# Designing a nanobody against a bacterial methyltransferase DNA-binding domain

The target was a bacterial protein annotated as containing the DNA-binding domain of a methylated-DNA-[protein]-cysteine S-methyltransferase. The binding site comprised two largely helical stretches, the first interrupted by a short loop.

Target sequence: MQPFTERVVAIIQSIPAGKVMTYGQIAAMAGSPRGARQVVRILHAMSGKYGLPWHRVVNAKGEIAIGNEGGELQRAFLQAEGVEAGAGGRIDLQLYQL

Starting nanobody (VHH): EVQLVESGGGLVQPGGSLRLSCAASGFTSSIDAMGWFRQAPGQEREFVALILIKTGVTDYSDSAKGRFTISRDNAKNTVYLQMNSLKPEDTGVYFCAALLRRGPGSFGGSWAYWGQGTQVTVSS

Here is the predicted structure of the unmutated complex.
Amino acid sequence: MQPFTERVVAIIQSIPAGKVMTYGQIAAMAGSPRGARQVVRILHAMSGKYGLPWHRVVNAKGEIAIGNEGGELQRAFLQAEGVEAGAGGRIDLQLYQL
Amino acid sequence: EVQLVESGGGLVQPGGSLRLSCAASGFTSSIDAMGWFRQAPGQEREFVALILIKTGVTDYSDSAKGRFTISRDNAKNTVYLQMNSLKPEDTGVYFCAALLRRGPGSFGGSWAYWGQGTQVTVSS
Repeated sequence: MQPFTERVVAIIQSIPAGKVMTYGQIAAMAGSPRGARQVVRILHAMSGKYGLPWHRVVNAKGEIAIGNEGGELQRAFLQAEGVEAGAGGRIDLQLYQL
Repeated sequence: EVQLVESGGGLVQPGGSLRLSCAASGFTSSIDAMGWFRQAPGQEREFVALILIKTGVTDYSDSAKGRFTISRDNAKNTVYLQMNSLKPEDTGVYFCAALLRRGPGSFGGSWAYWGQGTQVTVSS
């Protein structure tokens, strides 16, 4: 397993309930500031295997950036942790970003 | 090996009500969410409502808000969709879906199990 992948998985697992991180933030913390696309691919590959809290990861605008049938799921899981979307369905990063 | 069986569909007049049921069986202890989707002929399946099993948190599509209520039976692995003030545009096949544990095998959520659907027709 690639060291970057290990660091990304560990960072995502560390996001506490009630907080979010952005793809770019995770990539930078894992050592590759331009690796946001790789973070997306890691989430696709590893979320099921490691039980990653993928719902706590949003884009730089606070949006659910990856379209899927599960956008409603992400919103509901965040709401259950006290993270509410504002107008336009965006997460307030000033309030919730770790 | 989760099976979902919908019931309660039928023909109803505009303004009427229906209550759909979805019974889950099999390996149900790993279900994290259940939800309802609907599909009209020639259209994409669309989200209607969901409930998170552990917390009871619910969410609704804009078209369902205020008219539909999702609920669950605490003693059974069964969810309900109470549909009030039905309109002709609510016509379609209604599917129950289940999400197993948060993020199973797919980032961005995968409703892993689907029922076969129950027809709802709203017509005068």

Residues are numbered sequentially along each chain, without an antibody numbering scheme. All structures and binding outcomes described here were computed rather than measured.

In the starting model, the binder's CDR2 loop laid Leu50, Leu52, Thr55 and Val57 along the target helix spanning Glu72 to Ala80, and its Asp59 formed a salt bridge with target Arg75. From CDR3, Leu99 and Trp111 met the same helix, while Phe107 reached target Leu43, His44, Trp54 and Ile66. Every mutation was in the binder, and each mutant was compared with the template, meaning the best design up to that point.

Mutant 1. The CDR3 mutation p.Gly108Ile was predicted to boost binding and entered the template. Glycine had offered only a backbone hydrogen bond to target Gly70, whereas isoleucine nestled against target Leu43, His44, Trp54 and Ile66, taking over the first two from binder Phe107. Covering this largely nonpolar patch probably outweighed the lost bond.

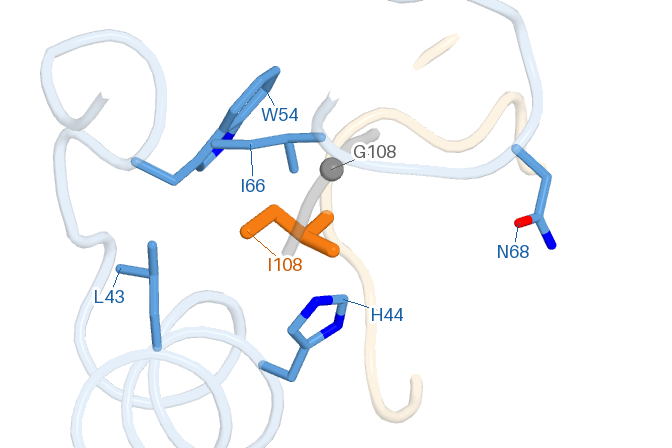
Close-up of p.Gly108Ile, with the old residue in gray, the new one in orange, and target Leu43, His44, Trp54, Ile66 and Asn68 in blue. Each close-up shows one of several predicted models, with close polar atoms joined by dashes; a bond that most other predictions lack is treated as absent in the text.

Mutant 2. With p.Gly109Pro, one residue further along, predicted binding was weaker, and glycine stayed. It had only grazed target Trp54 and Leu73. Proline pressed against target Trp54 and Ile66, but binder Ile108 lost its hold on Leu43 and Trp54. Because its ring restricts the backbone, proline may have forced a less suitable loop shape here.

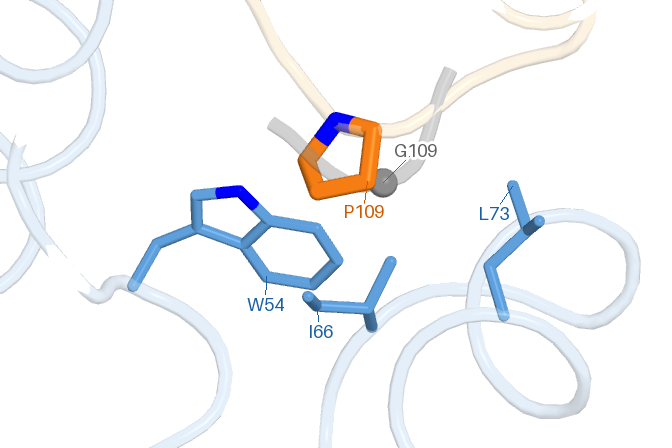
The mutation p.Gly109Pro beside target Trp54, Ile66 and Leu73.

Mutant 3. Introducing p.Ser106Ala in CDR3 gave a better predicted binder, which became the template. Serine had made no lasting contact, and alanine merely brushed target Gly48. Elsewhere, binder Leu99 gained packing against target Trp54, and binder Arg101 against Gly51 and Trp54. The benefit was therefore probably indirect, arising from how the loop settled.

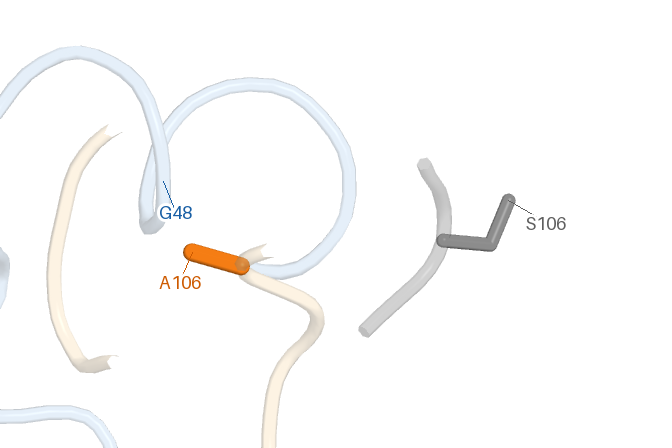
The mutation p.Ser106Ala near target Gly48, with the old binder superimposed on the new pose.

Mutant 4. In CDR2, p.Leu50Lys was predicted to be severely damaging and was discarded. Leucine had rested against target Glu72 and Ala76, but the lysine mutant could not be placed reliably on the target. Although a nearby glutamate might seem to invite a positive charge, the cost of burying that charge plausibly exceeded any attraction.

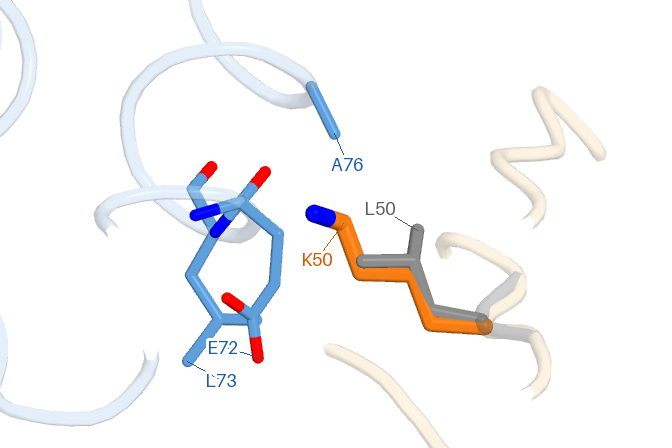
The p.Leu50Lys mutant laid onto the earlier pose, with target Glu72, Leu73 and Ala76.

Mutant 5. The CDR3 mutation p.Arg101Leu was predicted to diminish binding, so arginine remained. Besides lying against target Gly51 and Trp54, arginine had hydrogen-bonded to target His55 and the backbone of target Leu52. Leucine touched Trp54 and Phe77, but its side chain cannot form hydrogen bonds, and nonpolar contact apparently did not compensate.

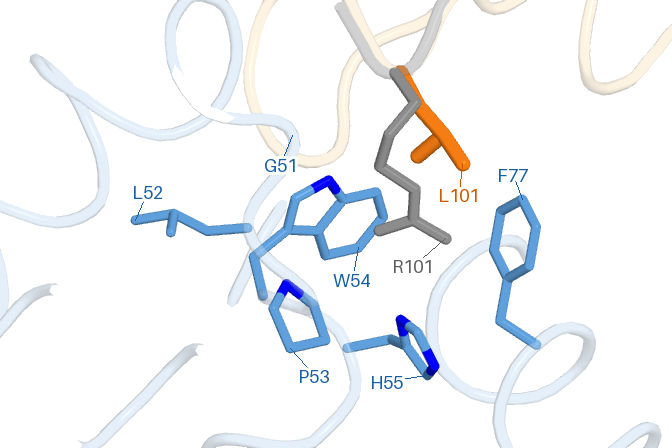
The mutation p.Arg101Leu with target Gly51 through His55 and Phe77.

Mutant 6. Predicted binding was far weaker with p.Leu52Tyr in CDR2, and the template was unchanged. The binder's leucine had fitted against target Ala76 and Phe77. With tyrosine, no dependable arrangement of the complex emerged, perhaps because the longer, rigid side chain had no room against the helix.

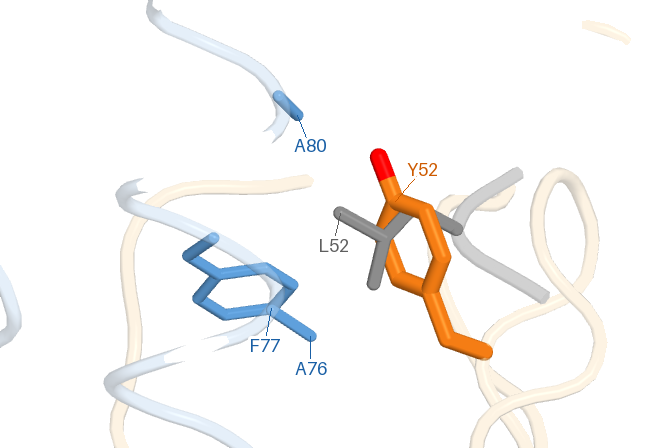
The mutation p.Leu52Tyr facing target Ala76, Phe77 and Ala80.

Mutant 7. Combining p.Arg102Asp, p.Ile108Ser and p.Trp111Tyr in CDR3 produced a much poorer predicted binder, and none was kept. Arginine had hydrogen-bonded to the backbone of target Lys49 and Tyr50, whereas aspartate simply leaned on Gly48. Serine left the patch that isoleucine had covered, and tyrosine retained tryptophan's contact with target Leu73 but not its hydrogen bond to Glu72. The three losses could not be weighed separately.

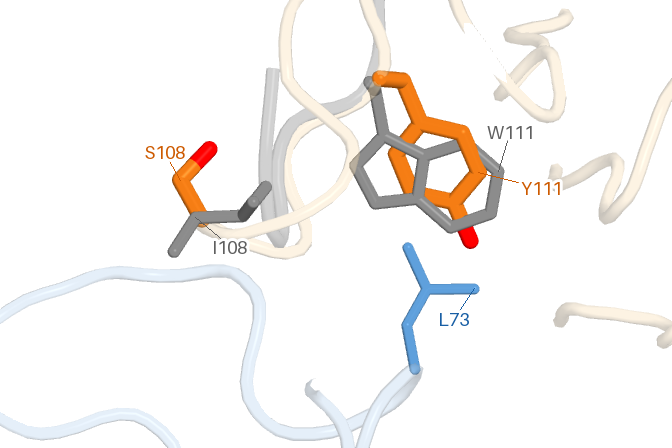
The mutations p.Ile108Ser and p.Trp111Tyr with target Leu73, the old binder overlaid on the new pose.

Mutant 8. On its own, p.Trp111Leu was predicted to be strongly deleterious and was dropped. Tryptophan's contacts with target Glu72 and Leu73 gave way to a glancing touch on Gly70. The whole binder shifted, bringing its Asp59 near the similarly negative target Glu72. The large indole ring, with its hydrogen-bond donor, seemed to anchor the binder in a way that hydrophobicity alone could not.

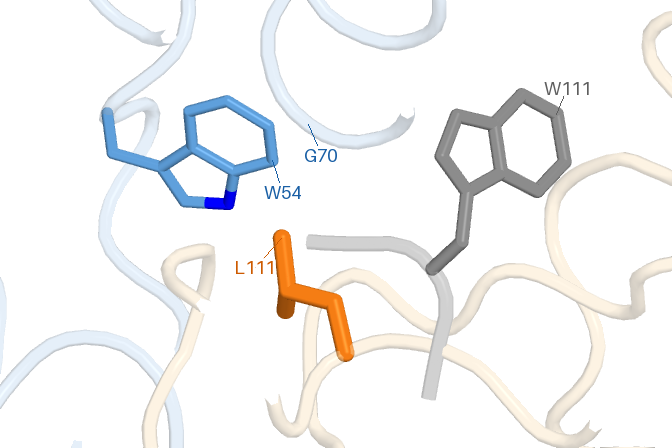
The mutation p.Trp111Leu with target Trp54 and Gly70, the old binder aligned to the new pose.

Mutant 9. The CDR1 mutation p.Ala33Leu sharply diminished predicted binding, and alanine was retained. Its methyl group had sat just within reach of target Leu73 and Phe77. Leucine might have been expected to improve those contacts, yet the model found no convincing way to seat the mutant. The space was probably too tight for three more carbons.

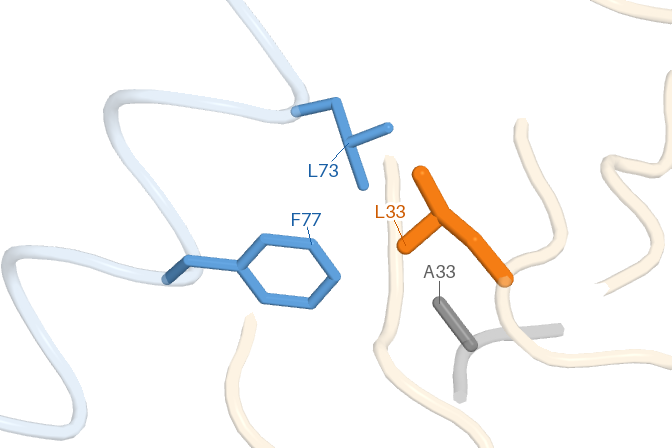
The mutation p.Ala33Leu opposite target Leu73 and Phe77.

Mutant 10. Carrying p.Ile108Thr, the nanobody was a poorer predicted binder and did not replace the template. Of isoleucine's four target partners, threonine kept only His44, and binder Leu99 and Arg101 both lost contact with target Trp54. Threonine is branched like isoleucine but smaller and more polar, which likely suited this patch less well, despite new packing by binder Phe107.

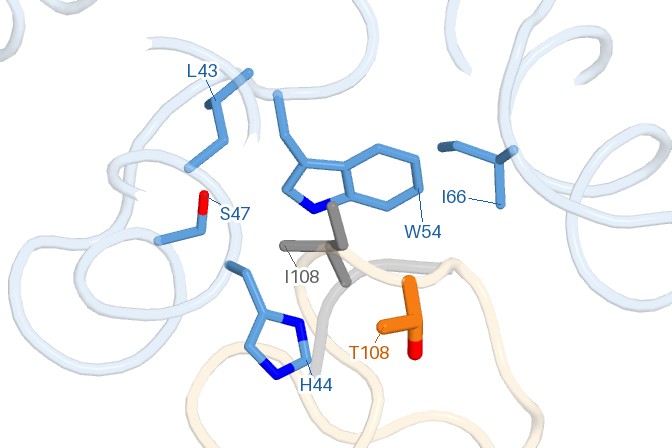
The mutation p.Ile108Thr among target Leu43, His44, Ser47, Trp54 and Ile66.

Mutant 11. Near the start of CDR3, p.Leu99Tyr was predicted to be beneficial and was carried forward. Tyrosine preserved leucine's packing against target Trp54, Leu73 and Phe77 and added a hydrogen bond to Trp54. Gaining a polar interaction without surrendering nonpolar contact was the likely advantage, although several surrounding contacts also changed.

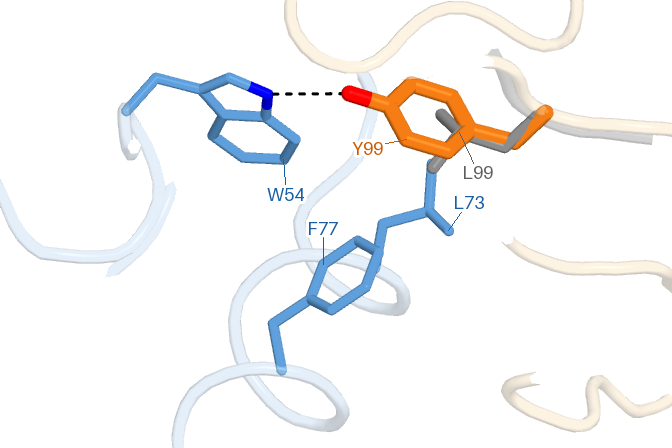
The mutation p.Leu99Tyr with target Trp54, Leu73 and Phe77.

Mutant 12. The CDR3 mutation p.Gly103Ser was predicted to be neutral, and the template kept glycine. Both residues made the same backbone-to-backbone hydrogen bond with target Gly48. Such a bond needs no side chain, which probably explained why adding a small one mattered little.

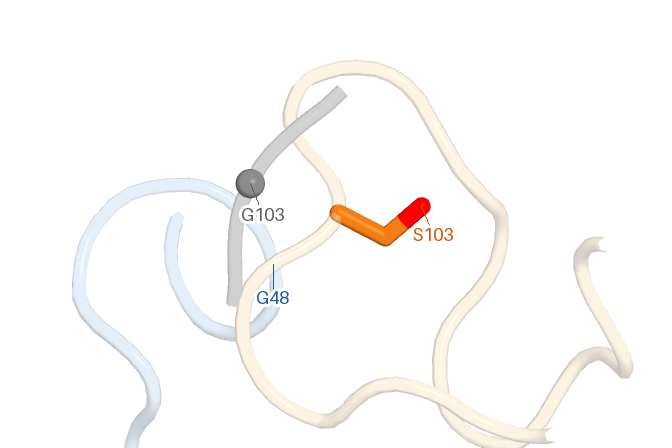
The mutation p.Gly103Ser next to target Gly48.

Mutant 13. With p.Trp111Asp, predicted binding was much weaker, and tryptophan stayed. The mutant yielded no trustworthy model of the complex. Aspartate lacks both the ring that had covered target Leu73 and the donor that had bonded to Glu72, and its negative charge may also have repelled that glutamate.

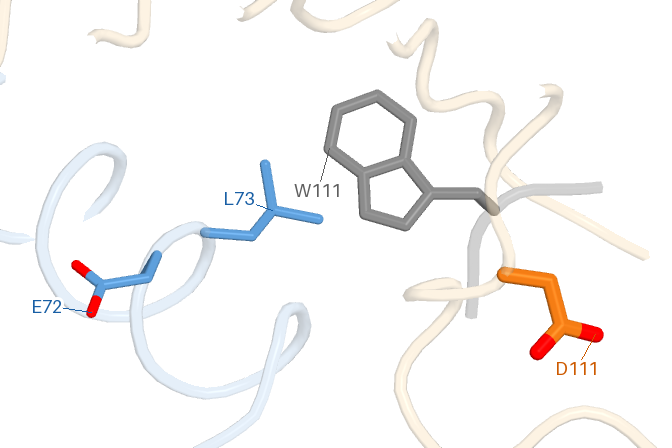
The mutation p.Trp111Asp beside target Glu72 and Leu73.

Mutant 14. Together, p.Leu50Ile and p.Val57Thr in CDR2 and p.Ile108Pro in CDR3 were predicted to be advantageous, and all three joined the template. Binder residue 50 exchanged target Glu72 for the nonpolar Leu73 while keeping Ala76, and threonine preserved valine's contacts with target Gln79 and Ala80. Proline held on to target His44 and Trp54 and traded Leu43 for Ser47. Better-matched packing or a stiffer loop could have helped, but no mutation was tested alone.

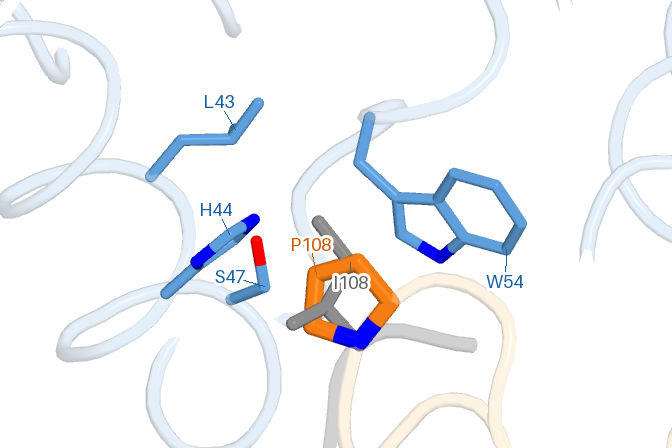
The mutation p.Ile108Pro with target Leu43, His44, Ser47 and Trp54.

Mutant 15. The mutation p.Gly109Ala was predicted to be tolerated, with no clear gain, and was not adopted. Alanine settled against target Trp54, which glycine had only skimmed, while binder Pro108 lost contact with Ser47 and Trp54. These and other local gains and losses appeared to cancel.

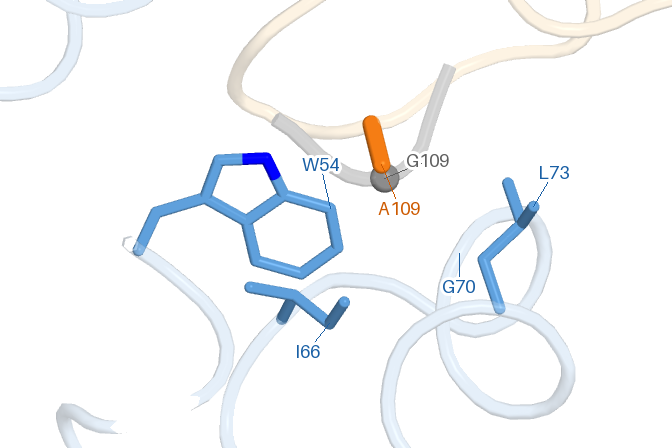
The mutation p.Gly109Ala near target Trp54, Ile66, Gly70 and Leu73.

Mutant 16. Introducing p.Trp111Arg made a far poorer predicted binder, leaving the template as it was. Arginine formed a salt bridge with target Glu69 in place of tryptophan's contacts with Glu72 and Leu73. Binder Tyr99 also parted from target Trp54, and binder Ile50 from target Ala76. One new charge pair was apparently small compensation for this wider disruption.

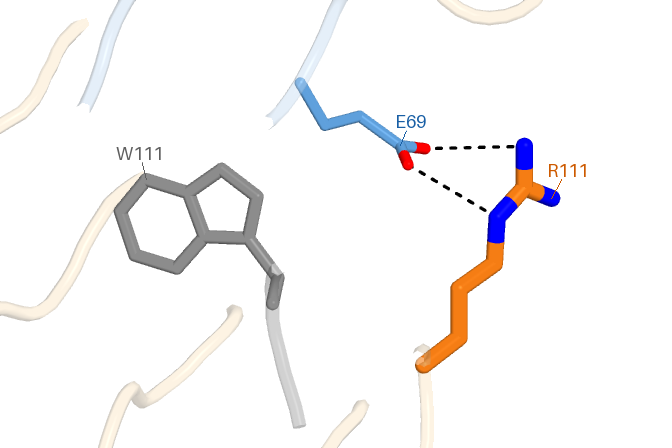
The mutation p.Trp111Arg with target Glu69, the old binder superimposed on the new pose.

Mutant 17. The combination of p.Asp32Leu in CDR1 with p.Tyr99Leu and p.Arg102Leu in CDR3 was predicted to be highly damaging and was rejected. Aspartate had scarcely reached target Phe77, but tyrosine had hydrogen-bonded to target Trp54, and arginine to the backbone of Lys49 and Tyr50. Leucine side chains can supply none of those bonds. The mutant's placement was too uncertain to interpret, although earlier templates had accommodated Leu99, so that reversal was unlikely to be the whole cause.

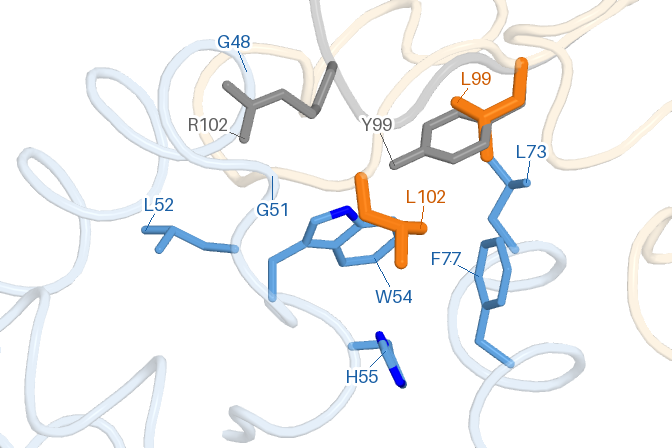
The mutations p.Arg102Leu and p.Tyr99Leu laid onto the earlier pose, with target residues including Gly51, Trp54, Leu73 and Phe77.

Mutant 18. Made together, p.Ile50Leu, p.Arg101Leu and p.Pro108Ser were predicted to diminish binding greatly, and none was retained. Binder residue 50 returned from target Leu73 to Glu72. Leucine at 101 lost arginine's hydrogen bonds and serine lost proline's packing, leaving both with only faint contacts. The bond from binder Trp111 to target Glu72 also disappeared. Mutant 5 suggested that p.Arg101Leu contributed, but its share here was unknown.

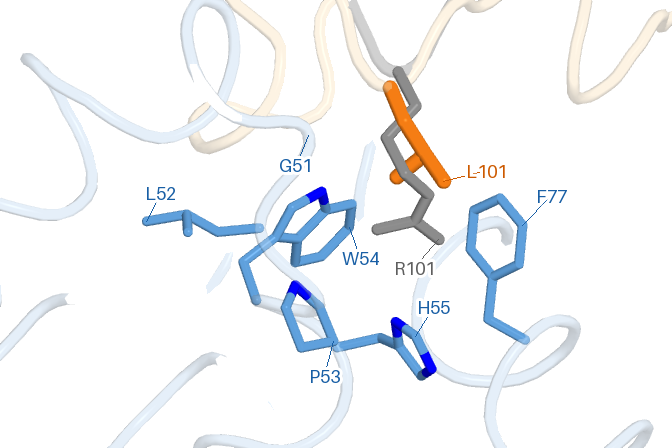
The mutation p.Arg101Leu alongside target Gly51, Leu52, Pro53, Trp54, His55 and Phe77.

The best design overall was mutant 14, a far better predicted binder than the starting nanobody, with a confidently modelled interface. Relative to the start, it carried p.Leu50Ile, p.Val57Thr, p.Leu99Tyr, p.Ser106Ala and p.Gly108Pro.

Final sequence: EVQLVESGGGLVQPGGSLRLSCAASGFTSSIDAMGWFRQAPGQEREFVAIILIKTGTTDYSDSAKGRFTISRDNAKNTVYLQMNSLKPEDTGVYFCAAYLRRGPGAFPGSWAYWGQGTQVTVSS

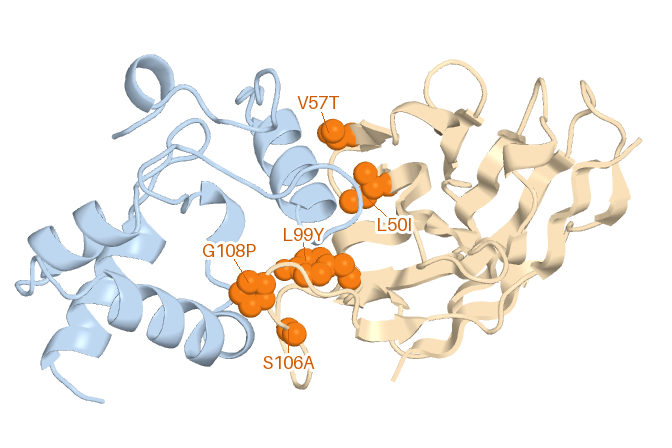
The whole final complex, with the target in pale blue, the binder in pale orange, and side chains that differ from the start as orange spheres.

Along the target helix from Glu72 to Ala80, the predictions favored closely fitting, mostly nonpolar side chains. The clearest preference was for binder Trp111, which covered target Leu73 and hydrogen-bonded to Glu72. Medium-sized aliphatic residues suited binder positions 50 and 52, and tyrosine at 99 linked this helix to target Trp54. Binder Phe37, Phe47, Thr57, Thr58 and the salt-bridging Asp59 completed this face, though their individual contributions were untested.

Around the target's short loop, the predictions favored hydrogen-bond donors: arginine at binder position 101 and probably at 102, which was changed only in combinations. Beside target His44 and Trp54, they favored a nonpolar residue at binder position 108, either isoleucine or, together with the CDR2 mutations, proline. Alanine was preferred to serine at 106, and small residues served at 103 and 109.

The binder changes to avoid, according to the predictions, were replacing Trp111, adding bulk at 33 or 52, placing a positive charge at 50, removing the hydrogen-bonding side chain at 101, and putting a small polar residue at 108 or proline at 109.